The surface our binder covers is mostly helical, a mix of small, greasy and polar side chains with loops along one edge. It belongs to an FAD-dependent monooxygenase from an actinomycete.

Here is the target: MLLAGDAAHVHSPIGGQGLNLGLQDAMNLGWKLGLVVRGAAPESLLDTYTAERHPVGERVLRDTRAQVALMRPGPQVAALREVLAETLEIPAAKRHFIAMGNGTDIDYAPDSAHPLVGRFAPLQPVEREGRPLLMAGSEKIRDVVTGHTDRVRVVETAADPAFLLRPDGYVAWAASDGEVAGLAEALTLVAGP

And here is our starting binder, three helices in 63 residues: SYEINFRLNRKLEKEVFNKDGSPEEVKKDVEERLKKLLEKGSRSKEDILEIEFYKALLYFLNN

Predicted complex (target, then binder):
Amino acid sequence: MLLAGDAAHVHSPIGGQGLNLGLQDAMNLGWKLGLVVRGAAPESLLDTYTAERHPVGERVLRDTRAQVALMRPGPQVAALREVLAETLEIPAAKRHFIAMGNGTDIDYAPDSAHPLVGRFAPLQPVEREGRPLLMAGSEKIRDVVTGHTDRVRVVETAADPAFLLRPDGYVAWAASDGEVAGLAEALTLVAGP
Amino acid sequence: SYEINFRLNRKLEKEVFNKDGSPEEVKKDVEERLKKLLEKGSRSKEDILEIEFYKALLYFLNN
């Protein structure tokens, strides 16, 4: 917690990010480099490691500096901590702050049409051994994925929206109502042609 | 510190990518590098990051 005070439940939003950052970087770069080494993706895929992970690191650095500033002694910073604590009783502000600390607010595609795309998906109860995962059930979606079933784990479900996960668990594509626009391109991105 | 992590991963990416070899040869090279790091008596922060990088890459090369 940015505000020092709850020792039994203290999770520095910044400290938690610091512990997981190396693992997240390794997972992001690892699947991309694995595809490139196998000849399944162009080396330009590796540029997306920089584009996706460098801003995350910059935000963590910013958040760390803010935390250090807030931990300084003195009546002025103490008053600031009190005002911030009051602000964090607003539910939306608290949710945002917690999401920052857990890294669940990371969005690699903030300009995407679908709000799920670019965000981490909750763990699915499906063993996929590092493969991309497609959660879908429409006939049109099955037709598009046919050429990738050896490299993409497909789980049939009536749930909407349908979505495709990257090997690192981030959503590469999502659509409602059996729509398939963009799916073929996303499959090529996460699994190769 | 995050800048050091980022630079290390970029360096390791280039070392693996610039290897002239089949995916199997890359895998063997990375396995040897990982083994040496795991056998060290003490590990720096950079060693820990390098281990995580190699483990992730092998995970994806094996699957």

Every structure and binding outcome here is a computer prediction, with nothing measured at the bench. Each mutant is built on the working design, our best binder so far, and compared with it.

We begin on the binder's third helix with L57V and F60Q. Leu57 touches the target's Leu33, while Phe60 spreads across its Met27, Gly30, Trp31, Gly130 and Pro167. With these substitutions, the binder likely ranks above the starting design, and becomes our working design. Val57 meets the target's Gly30 and Leu33, and Gln60 lies against Trp31 and Gly34, hydrogen-bonding to the Gly130 backbone. Slimmer side chains may let the helix settle against those glycines, though we cannot credit either separately.

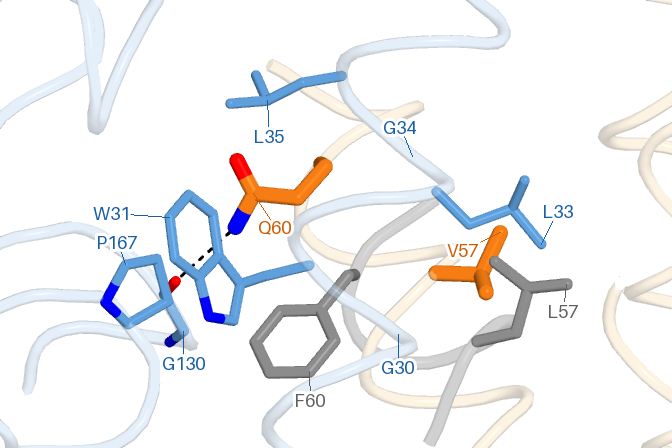
F60Q and L57V near the target's Gly30, Trp31, Leu33 and Gly130, with old side chains gray, new ones orange and target residues blue. Dashes in these pictures mark polar contacts in a single prediction; a bond that most other predictions lack is treated as absent in the text.

Next is E52D, shortening a glutamate that rests on the target's Leu23. Predicted binding suffers badly, and no reliable bound arrangement emerges. Aspartate has less reach and suits helices less well, but we have no contacts to test that explanation.

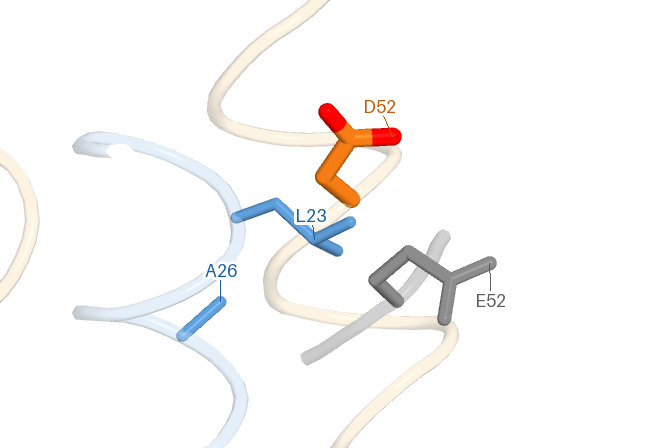
E52D beside the target's Leu23 and Ala26.

L61P replaces a leucine lying against the target's Gly34 and Val37. The binder bearing it is expected to stick less well than the working design. Pro61 sits by the target's Glu129 instead, and the binder's Gln60 leaves Trp31 and Gly34. Proline probably distorts the end of the helix.

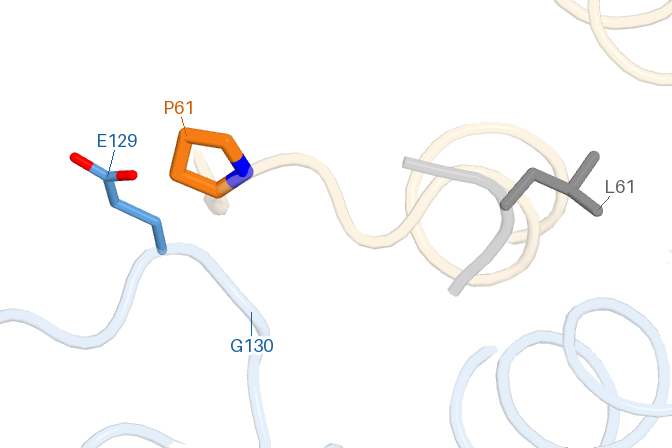
L61P by the target's Glu129 and Gly130, with the old binder laid onto the new pose.

Now take F53L with A56E. Phe53 covers the target's Leu29, Gly30 and Leu33, and Ala56 also faces Gly30. Once both are introduced, the binder becomes much weaker in the prediction. Leu53 touches the target's Ala26 and Leu29 but misses Leu33, while Glu56 lies against Met27 and Gly30. Lost hydrophobic cover or a charge on a greasy surface could each be responsible.

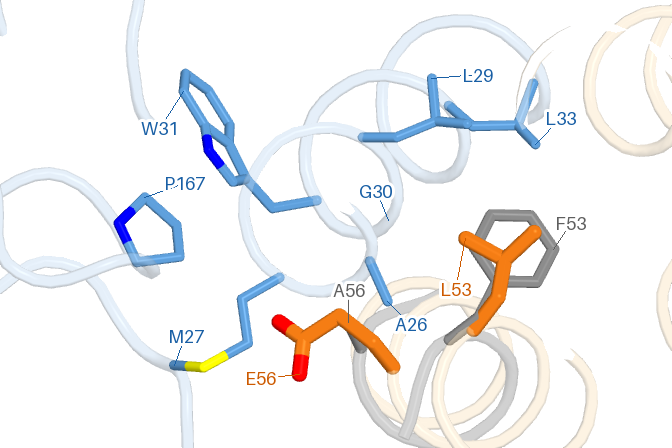
F53L and A56E near the target's Ala26, Met27, Leu29, Gly30 and Leu33.

F6Y and Q60K alter opposite ends of the binder. Phe6 rests on the target's Tyr49 and Thr50, and Gln60 contacts Trp31, Gly34 and Gly130. With this pair, the binder likely ranks far below the working design. No convincing complex forms. Lysine may be unwelcome near the target's Arg38 and Arg131, but this mutant cannot separate the two changes.

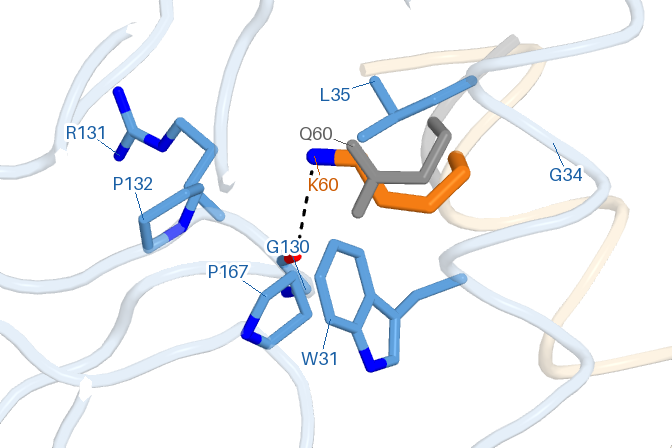
Q60K among the target's Trp31, Gly34, Gly130 and Arg131.

Then come R10K, E13D, V26T and L61V. Arg10 touches the target's Tyr49, Glu13 its Leu29 and Leu33, Val26 its Val37, and Leu61 its Gly34 and Val37. Predicted binding suffers severely, with no dependable placement. Each swap looks conservative, but together they may strip too much nonpolar contact.

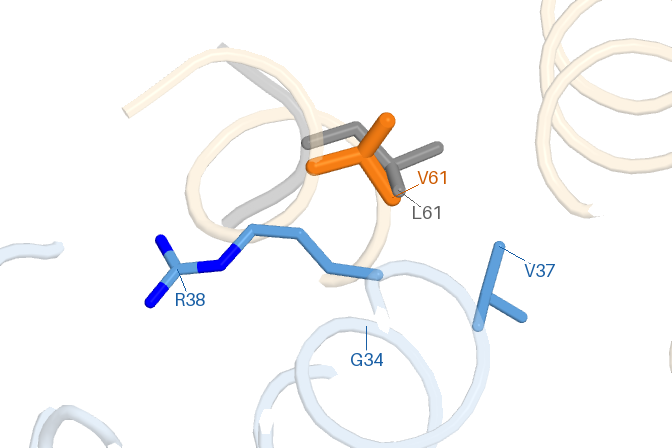
L61V beside the target's Gly34, Val37 and Arg38.

E52D returns alongside L61F, replacing the glutamate on the target's Leu23 and the leucine on its Gly34 and Val37. This mutant is predicted to stick less well than the working design. Asp52 still touches the target's Leu23, while Phe61 trades Gly34 for Arg38. Since E52D alone fares worse still, we cannot blame the phenylalanine.

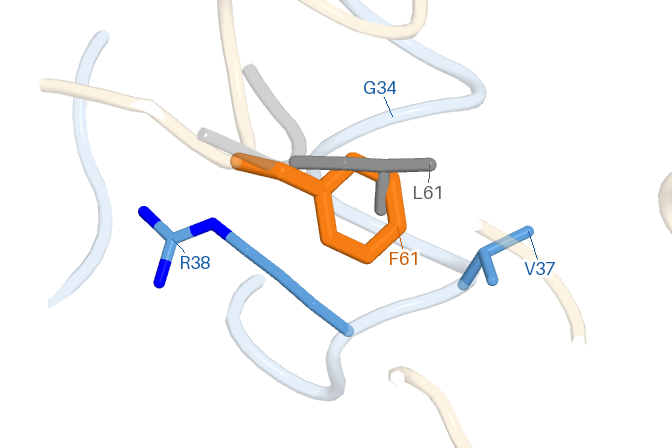
L61F near the target's Gly34, Val37 and Arg38.

Consider Y2T, V16I, A56M and Q60Y. Tyr2 hydrogen-bonds to the target's Asp25 and Arg53 backbone, Val16 touches Leu33, Ala56 faces Gly30, and Gln60 bonds to Gly130. Once these are introduced, we have a much weaker predicted binder. Thr2 loses the tyrosine's hydrogen bonds, Ile16 keeps its contact, Met56 shifts to the target's Met27, and Tyr60 sits much as the original phenylalanine did. Lost polar anchors and added bulk are both plausible causes.

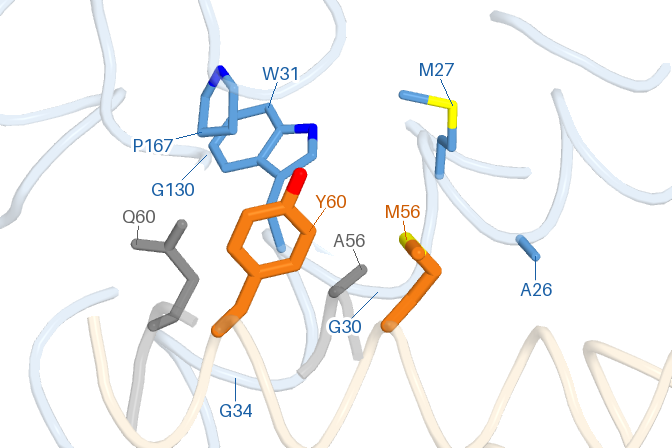
Q60Y and A56M near the target's Met27, Gly30, Trp31 and Gly130.

N9Y replaces an asparagine hydrogen-bonded to the target's Tyr49. With it, the binder likely ranks alongside the working design, which we keep. Tyr9 reaches the target's Asp25 and Ala26 and bonds to the Gly22 backbone, but the binder's Tyr2 and Arg10 lose contacts. Gains and losses seem to cancel.

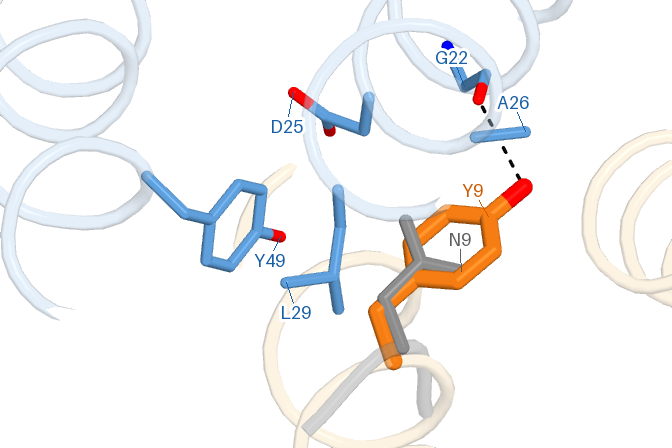
N9Y among the target's Gly22, Asp25, Ala26 and Tyr49.

F17Y adds a hydroxyl to a loop residue resting on the target's Leu33, Val36 and Glu43. Predicted binding improves, and this becomes the working design. Tyr17 keeps those neighbours, adds the target's Val37 and hydrogen-bonds to Glu43. Tyrosine seems to suit this boundary, offering a ring to the greasy side and a hydroxyl to the acid.

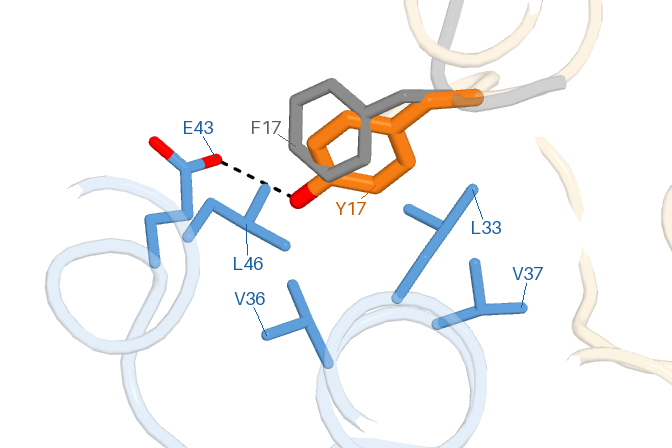
F17Y against the target's Leu33, Val36, Val37 and Glu43.

Now we try N5D and F6L. Asn5 grazes the target's Gly22 and Tyr49, while Phe6 covers Tyr49, Thr50, Arg53 and His54. The binder bearing both is expected to stick about as well as the working design, which stays. Asp5 remains peripheral, and Leu6 keeps the target's Tyr49 and His54. New hydrogen bonds from the binder's Glu3 and Arg10 may offset the smaller side chain.

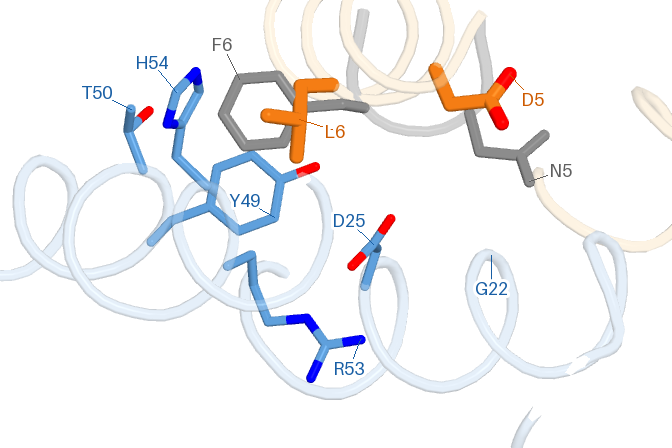
F6L and N5D near the target's Gly22, Tyr49, Thr50 and His54.

The next mutant combines N5S, N9V, I48H and L49I. Asn5 and Ile48 only brush the target, Asn9 bonds to its Tyr49, and Leu49 touches its Gly22 and Leu23. Once these are introduced, the binder is predicted to be tighter, and we carry all four forward. Ser5 and His48 stay marginal, Ile49 keeps the target's Gly22, and Val9 nestles among Asp25, Ala26, Leu29 and Tyr49. That compact hydrophobic fit is a tempting explanation, although valine is never tested alone.

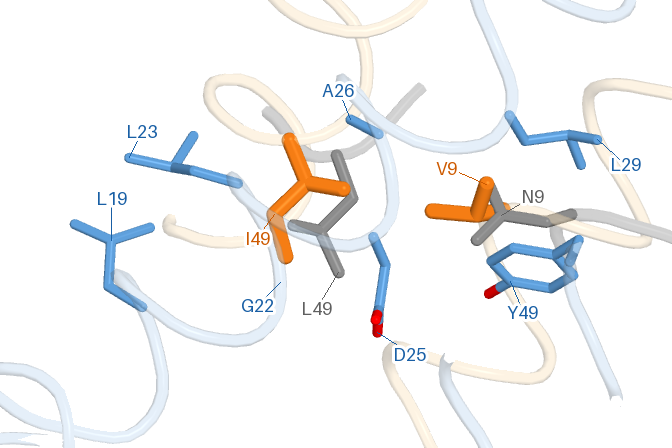
N9V and L49I near the target's Gly22, Asp25, Ala26, Leu29 and Tyr49.

We move to R10K, V16I, K45M and Y59A. Arg10 hydrogen-bonds to the target's Thr50 and Leu46 backbone, Val16 touches Leu33, Lys45 touches Leu19, and Tyr59 lies on Glu129 and Gly130. With these, the binder likely ranks level with the working design, so we leave them behind. Ile16 and Met45 keep their partners, Ala59 hardly reaches the loop, and Lys10 retains only the target's Tyr49. The arginine's hydrogen bonds appear dispensable here.

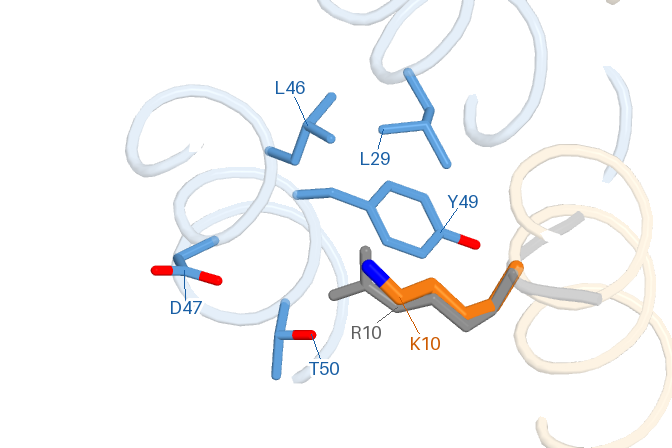
R10K near the target's Leu46, Tyr49 and Thr50.

Y59A alone removes the ring lying on the target's Glu129 and Gly130. Predicted binding is essentially unaffected, and the working design stands. Alanine scarcely grazes either residue, suggesting that this visible contact contributes little.

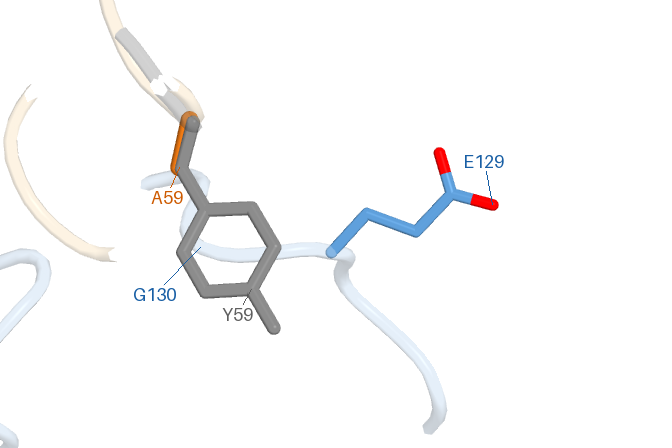
Y59A beside the target's Glu129 and Gly130.

F6Y by itself modifies the ring covering the target's Tyr49, Thr50, Arg53 and His54. This mutant should stick about as well as the working design in the model, so Phe6 stays. Tyr6 keeps those contacts and adds a hydrogen bond to the target's Thr50, perhaps merely replacing one to water. This tolerance points to Q60K in the earlier pairing, though the background has since changed.

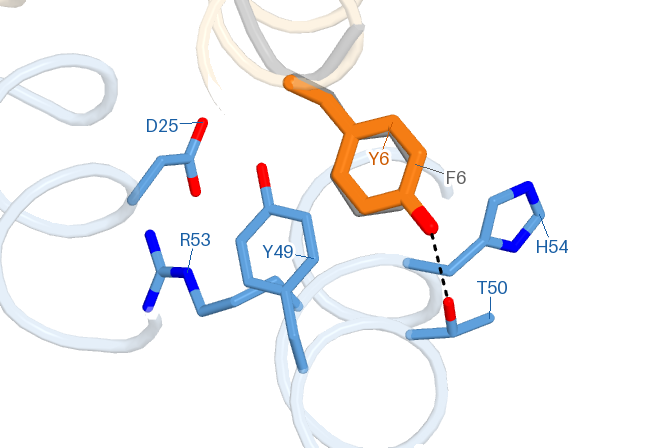
F6Y against the target's Tyr49, Thr50, Arg53 and His54.

K45M and E52A replace the lysine on the target's Leu19 and the glutamate on its Leu23, Ala26 and Met27. Once they are introduced, the predicted binder is neither tighter nor weaker, and we adopt neither. Met45 keeps its contact, while Ala52 only skims the surface. So lost reach alone hardly explains the aspartate result, and alanine's greater comfort in a helix may matter more.

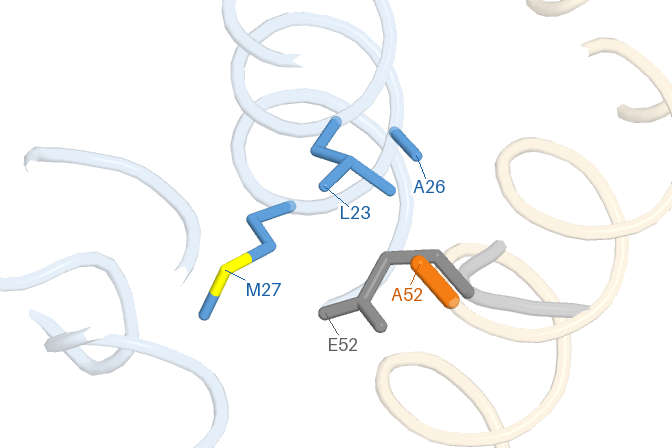
E52A near the target's Leu23, Ala26 and Met27.

Now take S1T, R10K, Y17F and F53K. Ser1 has no lasting target contact, Arg10 bonds to the target's Leu46 and Thr50, Tyr17 bonds to Glu43, and Phe53 covers Ala26, Leu29, Gly30 and Leu33. With these, the binder likely ranks far below the working design, and no trustworthy complex appears. Lys10 and Phe17 have both appeared in well-placed binders, so suspicion falls on burying Lys53 against a hydrophobic surface.

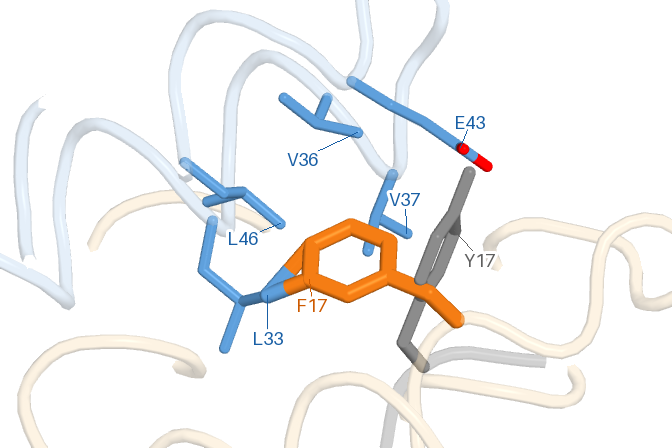
Y17F near the target's Leu33, Val36, Val37 and Glu43.

Our overall best therefore carries N5S, N9V, F17Y, I48H, L49I, L57V and F60Q. It is predicted to bind far better than the start, with a confidently modelled interface.

Here is its sequence: SYEISFRLVRKLEKEVYNKDGSPEEVKKDVEERLKKLLEKGSRSKEDHIEIEFYKAVLYQLNN

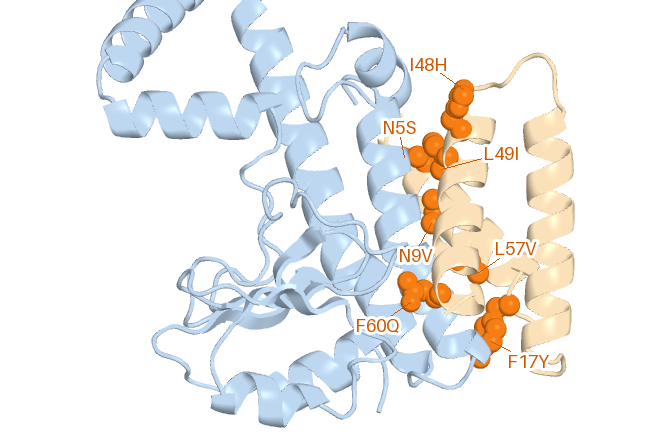
The final complex, target in pale blue and binder in pale orange, with side chains that differ from the start as orange spheres.

So what does this target want? The predictions favor close hydrophobic cover of its helix from Ala26 to Val37, supplied by the binder's Val9, Phe53, small Ala56 and Val57, and Leu61. Around that core, they favor polar groups with ready partners: Tyr2 by the target's Asp25, Gln60 by the Gly130 backbone, and Tyr17 by Glu43, the one gain traced to a single substitution. Binder position 6 accepts a ring or leucine, and positions 5, 10, 16, 45 and 59 look forgiving.

The predictions argue against aspartate at binder position 52 and proline at 61. With less certainty, because these changes came in groups, they also discourage replacing Phe53, putting bulk or charge at 56, and placing lysine or a large ring at 60.